# Designing an antibody against the xilA carrier domain

The target is the carrier domain of the highly reducing polyketide synthase xilA from Penicillium rubens.

Target sequence: ETVTFVTDAIRTTVAGMLFIDPSVVKENHTVVDHGIDSLLAAEFRTWLNSSFGKNISMLKLMDARSSIGSIAQVIVEEA

Starting antibody Fv, with its heavy chain (HC) and light chain (LC) each numbered sequentially: VH: QVQLVQSGSEVKKPGASVKVSCKASGYTFNYYAISWVRQAPGQGLEWMGWIAPRNGNKKYGNNLQGRVTVTTDTSTATAYMEVRSLTSDDTAVYYCARIRLFFFESHAAVWGQGTLVTVSS VL: DVVMTQSPLSLPVTLGQPASISCRSSQSLLDIHGNNSLNWFQQRPGQSPRRLIYKASNRDSGVPDRFSGSGSGTTFTLKISRVEAEDVGIYYCMQFLDLTITFGQGTKVEIK

Predicted structure:
């Protein structure tokens, strides 16, 4: 799976969680920047594990440096 | 125990407005959207719009010509739907329903009991 | 707009026999994750709609296993393996792919 494919999957999922258009979800921004709180982040983590088999910690997901694109790179690199 | 309870039936004259309420209980209101769907007598289901209480985002169906407004009050966990400039074609049962998307659709779908709005001269 | 077309619109059935309802969309309902954003609802006389199937083939909680959904892309089927008297009503398919919702016209199932 490419970084582009994983990034787009994350963008679509975040958009669905927030009821926003995927086009406004920016890969160089964090999920928190888009409005994901800790409860939604826990659901997002579950989706990442179910979809890609990766356990990304809550600390990593909530980190101000963990952009959607960087999360996608971690998922692809650990494949 | 998840419930959506709607306001009672209404009789309106053409040209009036109607506002239907949908009170949610048994779940965290801000994590789901509320969709509004109507059904004219003997007809199928017609989507009117949804609103996400978390951020106020909303989307409307194309068939209502801008006459519909959806809102929420998060302090009372209540969604509202208003139709302006009523005609007899707006006579229908109006439903609210709780929705989520994609992976999260496994959560139980919940519908209100419906609100009959009758528009007659 | 995504158009949802059901057939048949009227389906008289014999108790204990199978029933099959078709739904066709004007565009693919596959999302980027490979899931079909297609739902099936049942509306019994005088009641609110009830979801039976989500993501084309997943049975909702409390739905009897005689109901099954199948299909992908643009063509979907709801099957009832053995129709019971309580299955009388109108069945709708619904899509929710791109933040908009469209229902099929409905299929009225009745006992002949």
């Amino acid at each position: 799976e490419t970084v582009t494919f994983v990034t787009d999957a994350i963008r679509t999922t975040v958009a669905g969680m927030l009821f926003i258009d995927p086009s406004v979800v920016k890969e160089n921004h964090t999920v928190v920047d888009h409005g994901i709180d800790s409860l939604l982040a826990a659901e997002f983590r579950t989706w990442l594990n179910s979809s890609f088999g990766k356990n990304i910690s809550m600390l990593k997901l909530m980190d101000a440096r963990s952009s959607i694109g960087s999360i996608a790179q971690v998922i692809v690199e650990e494949a | 125990q998840v419930q959506l309870v709607q306001s009672g039936s209404e009789v309106k004259k053409p040209g009036a407005s109607v506002k239907v309420s949908c009170k949610a209980s048994g779940y965290t209101f801000n994590y789901y959207a509320i969709s509004w769907v109507r059904q004219a007598p003997g007809q199928g289901l017609e989507w009117m719009g949804w609103i996400a209480p978390r951020n106020g985002n909303k989307k409307y169906g194309n068939n209502l010509q801008g006459r519909v407004t959806v809102t929420t009050d998060t302090s009372t966990a209540t969604a509202y739907m208003e139709v302006r400039s009523l005609t007899s074609d707006d006579t229908a049962v109006y439903y609210c329903a709780r929705i989520r998307l994609f992976f999260f659709e496994s959560h139980a779908a919940v519908w209100g009991q419906g609100t009959l709005v009758t528009v007659s001269s | 707009d995504v158009v949802m077309t059901q057939s048949p619109l009227s389906l008289p059935v014999t108790l204990g026999q199978p029933a099959s309802i078709s739904c066709r969309s004007s565009q693919s309902l596959l999302d980027i994750h490979g899931n079909n954003s297609l739902n099936w609802f049942q509306q019994r006389p005088g009641q609110s709609p009830r979801r039976l199937i989500y993501k084309a083939s997943n049975r909702d909680s409390g739905v009897p296993d005689r109901f099954s959904g199948s299909g992908s892309g643009t063509t979907f089927t709801l099957k009832i393996s053995r129709v019971e008297a309580e299955d009388v009503g109108i069945y709708y398919c619904m899509q929710f792919l791109d933040l908009t919702i469209t229902f099929g016209q409905g299929t009225k199932v009745e006992i002949k």

Every structure and binding outcome here comes from computational prediction, and none has been measured.

## The loops around target F19 and I20

The first mutant combines HC L101F in CDR-H3 with LC L99Y in CDR-L3. HC L101 rests against target G16 and F19, while LC L99 only grazes target I20 and D21. The predicted binding outlook is positive, and both replacements carry forward into the best design so far.

HC F101 keeps the contact with target F19, and LC Y99 forms a hydrogen bond to the backbone of target I20. Nearby, HC N55 gains a bond to the target F19 backbone, while HC R54 loses its salt bridge to target D37 and settles against L18. Tyrosine's reach and hydroxyl plausibly help, though this pair cannot divide the credit.

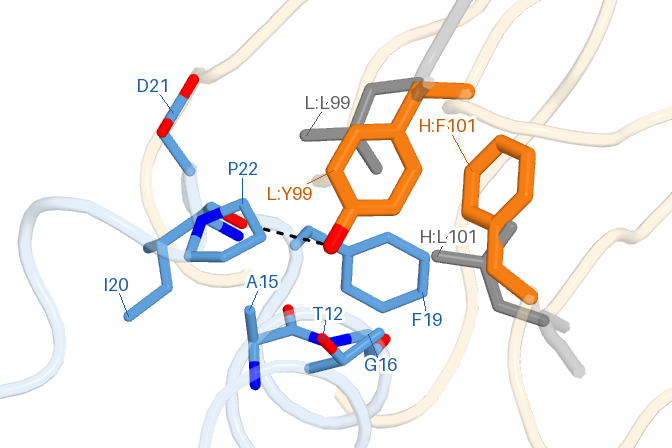
LC L99Y and HC L101F near target G16, F19 and I20, with old side chains in gray, new ones in orange and target residues in blue. Dashes in these pictures mark polar contacts in a single prediction; the text goes by what most predictions agree on, which may be fewer bonds.

Next come HC R54M and HC N57Y, both in CDR-H2. The arginine lies against target L18 and hydrogen-bonds to the G35 backbone, and the asparagine bonds to the target F19 backbone. Relative to the best design so far, predicted affinity decreases sharply. HC M54 still meets target L18, but HC Y57 merely brushes target F19, and both backbone bonds are gone. Hydrophobic bulk seems a poor substitute for these polar contacts.

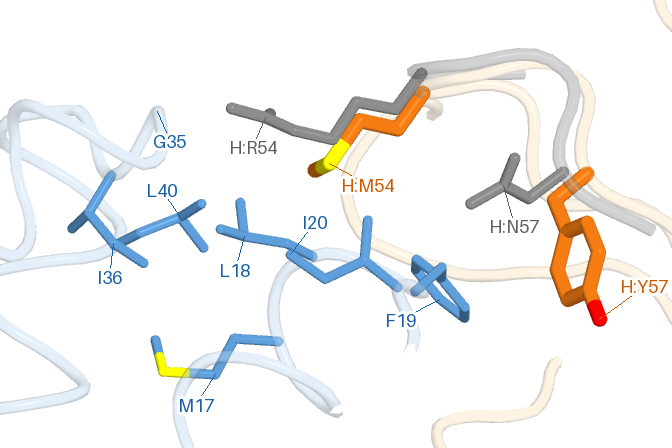
HC R54M and HC N57Y beside target L18, F19 and G35.

Another mutant pairs HC W50V in CDR-H2 with LC H33L in CDR-L1. The tryptophan lightly touches target F19, and the histidine sits against target A9 and W47 while hydrogen-bonding to T13. Swapping in this pair is expected to leave the antibody a weaker binder. HC V50 makes no lasting contact, and LC L33 meets target F5, W47 and F52 but cannot bond to T13. HC N55 also loses its bond to target F19. The missing hydrogen bonds or the space left by tryptophan could be responsible.

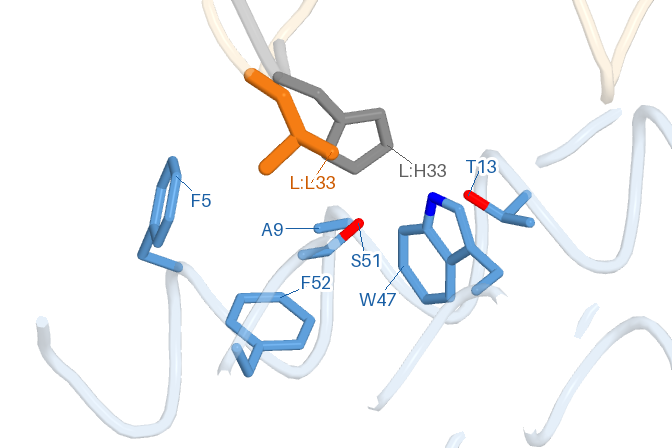
LC H33L among target F5, A9, T13, W47 and F52.

HC N57I and LC Y99L replace side chains that hydrogen-bond to the target backbone, at F19 and I20 respectively. Against the best design so far, this mutant loses heavily on predicted affinity. HC I57 leans on target I20, and LC L99 has no stable contact. Backbone groups in a loop are often free to take polar partners, and the likely problem is that neither new side chain can supply one.

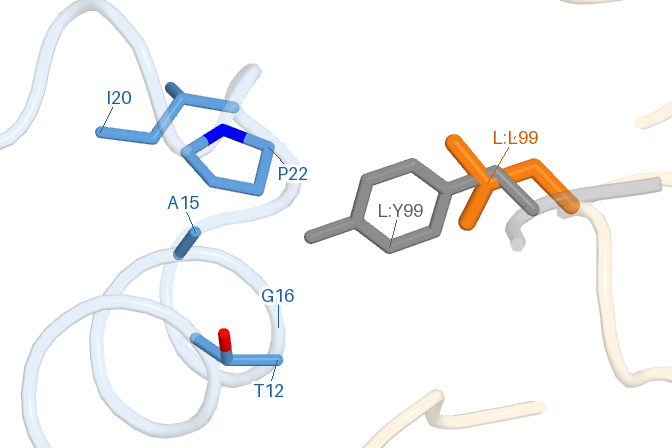
LC Y99L near target A15, G16, I20 and P22.

## CDR-H1, CDR-H2 and the target's acidic patch

HC Y31H in CDR-H1 comes with HC R100D in CDR-H3. The tyrosine hydrogen-bonds to target D37 and lies across D37, L39 and L40, while the arginine forms a salt bridge with target E43. With these replacements, modelled binding weakens greatly. HC H31 retains the target leucines but loses D37, and HC D100 no longer holds the target. HC F101 also slips off target F19. An aspartate near target E43 probably turns attraction into repulsion, although either replacement could contribute.

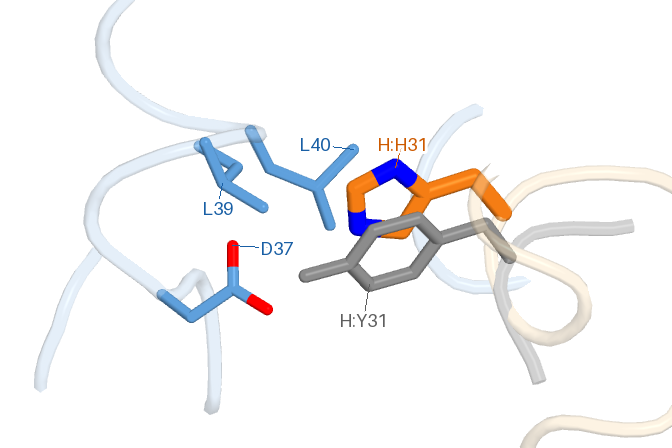
HC Y31H beside target D37, L39 and L40.

HC N55V, on its own, replaces a CDR-H2 asparagine that hydrogen-bonds to the backbone of target L18 and F19. If the antibody takes on this valine, its engagement with the target is predicted to be severely impaired. HC V55 only skims target L18, and HC R54 trades its contact with that leucine for a salt bridge to target D37. This single replacement suggests that the asparagine's amide is an important anchor on the target backbone.

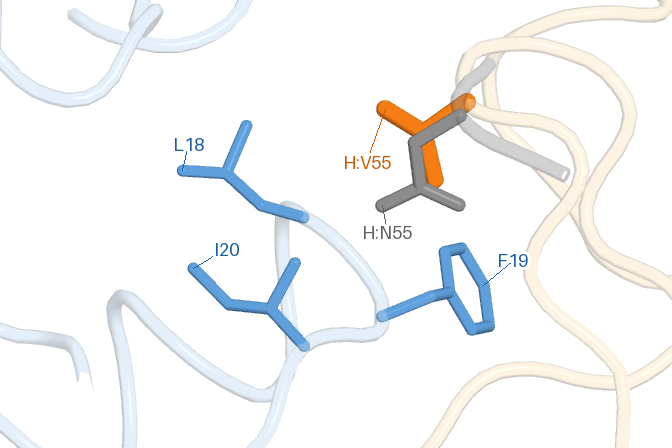
HC N55V next to target L18, F19 and I20.

HC Y31R and LC Y99I exchange two tyrosines, the first contacting target D37, L39 and L40 and the second bonding to the target I20 backbone. Here the computed outlook for binding is strongly negative. HC R31 forms a salt bridge with target D37 and keeps both leucine contacts, but LC I99 finds no steady partner. The new charge pair does not rescue the mutant, perhaps because the lost backbone bond matters more, or because arginine fits less well than a flat ring.

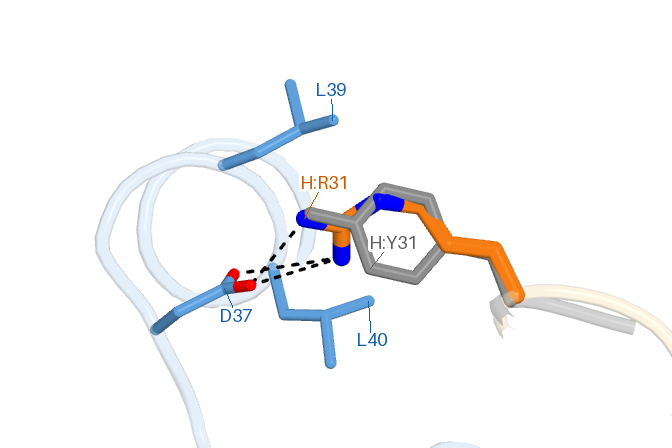
HC Y31R with target D37, L39 and L40.

The next mutant joins LC Y99I to HC A52P in CDR-H2. HC A52 nestles against target F19, and LC Y99 bonds to the target I20 backbone. Computed affinity falls far below that of the best design so far. HC P52 still meets target F19, but LC I99 is again disengaged, and HC N55 loses its bond to the target F19 backbone. Proline may distort CDR-H2, though its effect cannot be separated from the loss of the tyrosine.

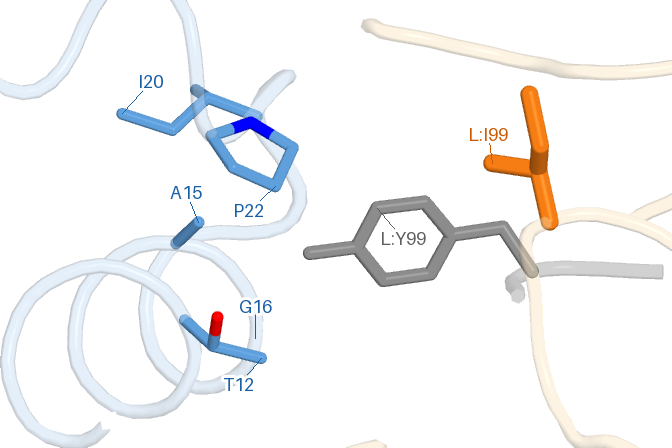
LC Y99I near target A15, G16 and I20.

## The aromatic stretch of CDR-H3

HC Y32T in CDR-H1 and HC F101V shrink two rings near target F19. The tyrosine hardly reaches it, whereas the phenylalanine presses against it. Swapping in both is predicted to make a much weaker binder. The new residues keep similar contacts, but HC R100 loses its salt bridge to target E43, and HC N55 its bond to target F19. The rings may therefore help hold neighboring side chains in position.

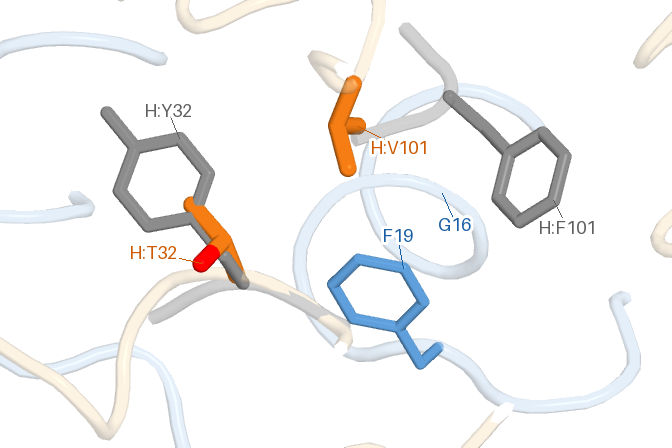
HC F101V and HC Y32T beside target G16 and F19.

HC F101S changes only that phenylalanine resting on target F19. Compared with the best design so far, the mutant loses on modelled affinity. HC S101 gains a hydrogen bond to the target G16 backbone but gives up F19, and HC N55 again loses its bond to that target residue. A small polar group apparently cannot make up for the large hydrophobic surface it replaces.

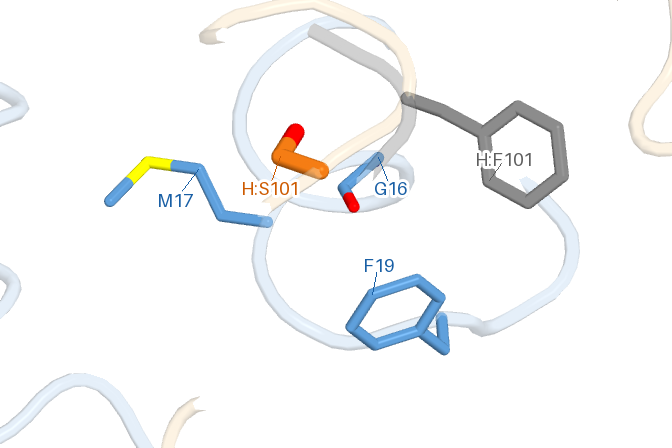
HC F101S with target G16, M17 and F19.

HC Y31W and HC F103Y each trade one aromatic residue for another. HC Y31 bonds to target D37 and covers L39 and L40, while HC F103 lies against target M17, E43 and W47. With this pair, predicted binding weakens substantially. HC W31 keeps the target leucines but loses D37, and HC Y103 retains only target W47. Being aromatic is probably not enough, since ring shape and the placement of polar groups also decide the fit.

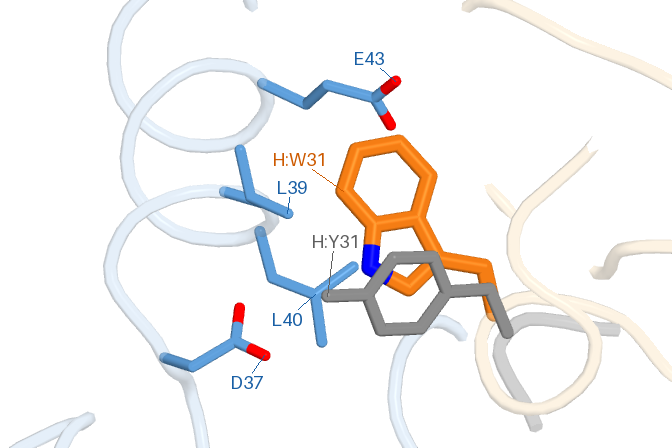
HC Y31W near target D37, L39, L40 and E43.

HC N55V now appears alongside HC F102S. The asparagine bonds to the backbone of target L18 and F19, and the phenylalanine covers T12, T13 and G16 on a target helix. If the antibody adopts both, its engagement is expected to be badly impaired. HC V55 just grazes target L18, as HC S102 does target T13. Serine likely leaves the helix poorly covered, but HC N55V alone already causes a large predicted loss, so the serine's share is unknown.

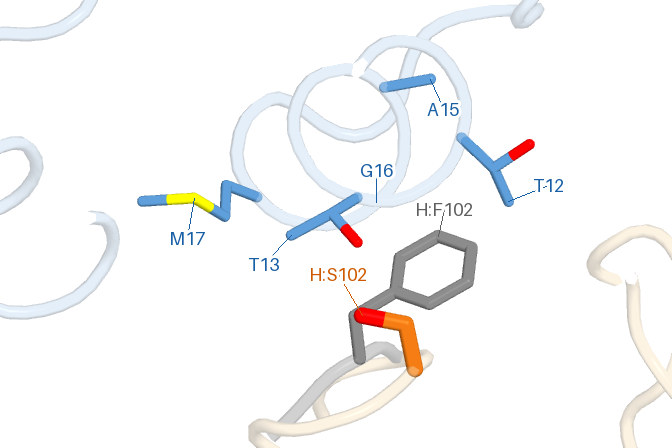
HC F102S beside target T12, T13 and G16.

## Beside target F19 and along the rim

HC A52G removes the methyl group that sits against target F19. The modelled binding outlook is negative. HC G52 scarcely reaches target F19, and HC N55 loses its bond to that residue's backbone. Alanine probably fills a small space while keeping CDR-H2 less flexible than glycine does.

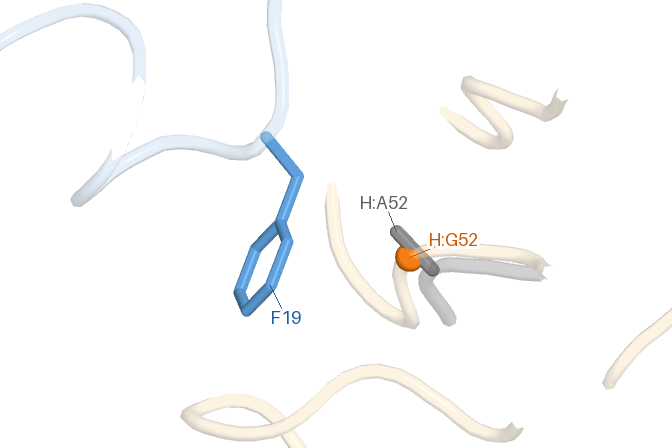
HC A52G next to target F19.

LC I32G removes a CDR-L1 side chain that touches target D8 and A9. Predicted affinity stays about level with the best design so far, and the replacement is not carried forward. LC G32 has only a faint contact with target F5. The isoleucine's contacts on this helix thus seem to add little overall.

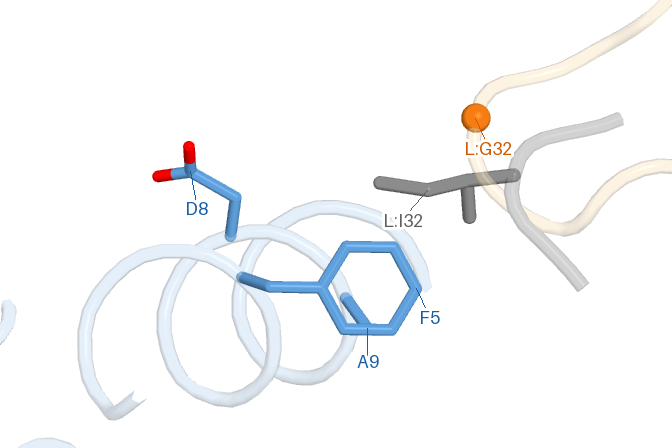
LC I32G near target F5, D8 and A9.

HC Y32R puts a positive charge in place of a tyrosine that only brushes target F19. Swapping it in is expected to give a weaker binder. HC R32 does form a salt bridge with target E43, so the contacts do not explain the loss. One possibility is that this glutamate, already paired with HC R100, has little to offer another arginine.

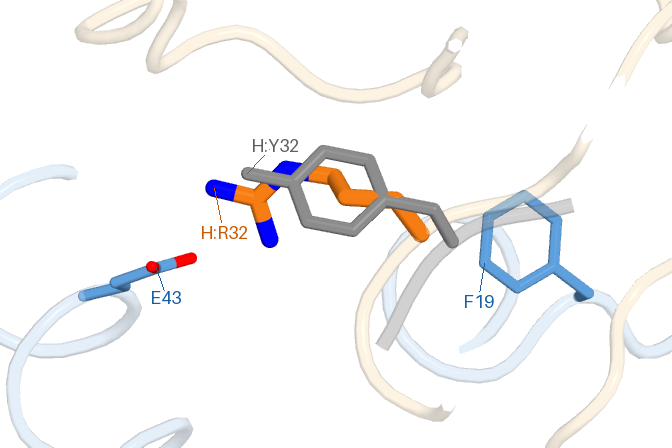
HC Y32R with target F19 and E43.

LC Y99S keeps a hydroxyl at the position that bonds to the target I20 backbone, on a shorter side chain. Against the best design so far, this mutant loses on computed affinity. LC S99 makes no persistent contact with the target. Together with the disengaged leucine and isoleucine seen earlier, this suggests the position needs both a polar tip and the length to deliver it.

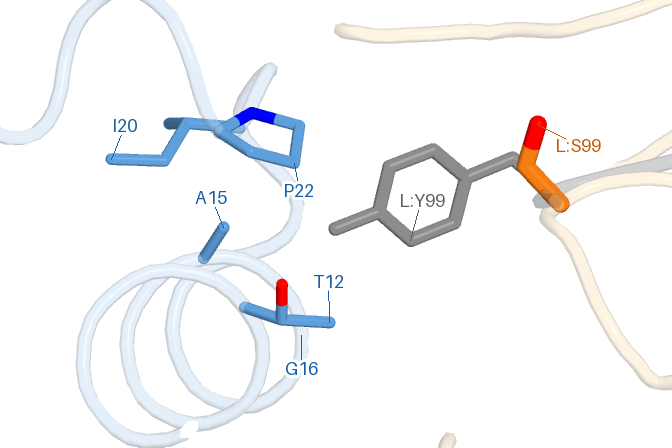
LC Y99S near target A15, G16 and I20.

HC T28L replaces a CDR-H1 threonine that has no regular contact with the target. With this replacement, predicted binding improves, and the mutant becomes the best design so far. HC L28 lightly touches target L39, and HC R54 regains its salt bridge to target D37. Leucine may extend the hydrophobic edge of the interface. That explanation is tentative, since the touch is slight and the same salt bridge appears in several mutants that fare worse.

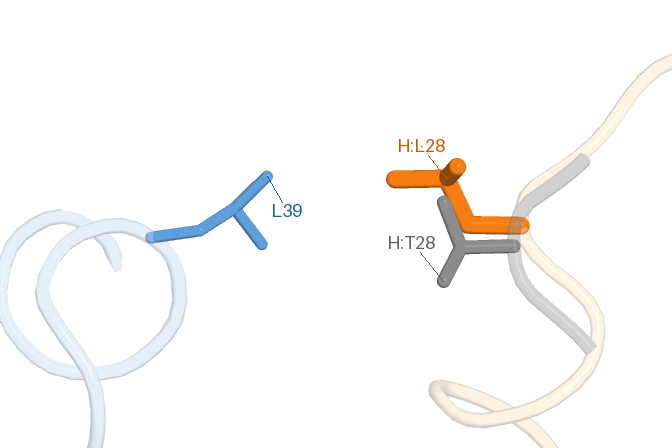
HC T28L beside target L39.

## The whole interface

The best design overall carries HC T28L, HC L101F and LC L99Y. It is predicted to bind far better than the starting antibody, and its interface is modelled with confidence. In this structure LC Y99 lies against target G16 and hydrogen-bonds to the backbone of target A15, G16 and I20.

Final sequence: VH: QVQLVQSGSEVKKPGASVKVSCKASGYLFNYYAISWVRQAPGQGLEWMGWIAPRNGNKKYGNNLQGRVTVTTDTSTATAYMEVRSLTSDDTAVYYCARIRFFFFESHAAVWGQGTLVTVSS VL: DVVMTQSPLSLPVTLGQPASISCRSSQSLLDIHGNNSLNWFQQRPGQSPRRLIYKASNRDSGVPDRFSGSGSGTTFTLKISRVEAEDVGIYYCMQFLDYTITFGQGTKVEIK

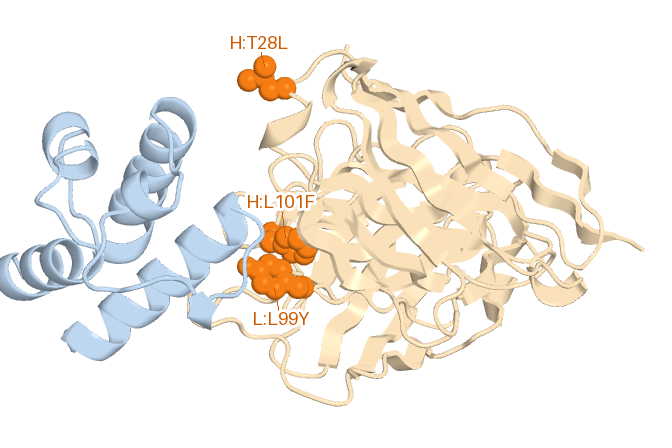
The whole final complex, with the target in pale blue, the antibody in pale orange and the side chains that differ from the start as orange spheres.

The predictions favor a binder that surrounds target F19 with hydrophobic side chains and offers polar partners to the nearby backbone. Large rings at HC 50 and 101 and alanines at HC 33 and 52 provide the enclosure. Asparagines at HC 55 and 57 and tyrosine at LC 99 provide the hydrogen bonds. Single replacements support HC A52, HC F101, LC Y99 and, most strongly, HC N55.

At the acidic patch, the favored arrangement has HC Y31 across target D37, L39 and L40, HC R54 and HC R100 paired with target D37 and E43, and leucine at HC 28 near target L39. HC F102, HC F103 and LC H33 cover the helical surface around target T12, T13 and W47. Apart from HC 28, the evidence for these positions comes from paired replacements and is less certain. LC 32 appears tolerant, at least of glycine.

The predictions argue against trading backbone hydrogen bonds for hydrophobic contacts, shrinking the side chains around target F19, or placing arginine at HC 31 or 32 simply to gain a salt bridge.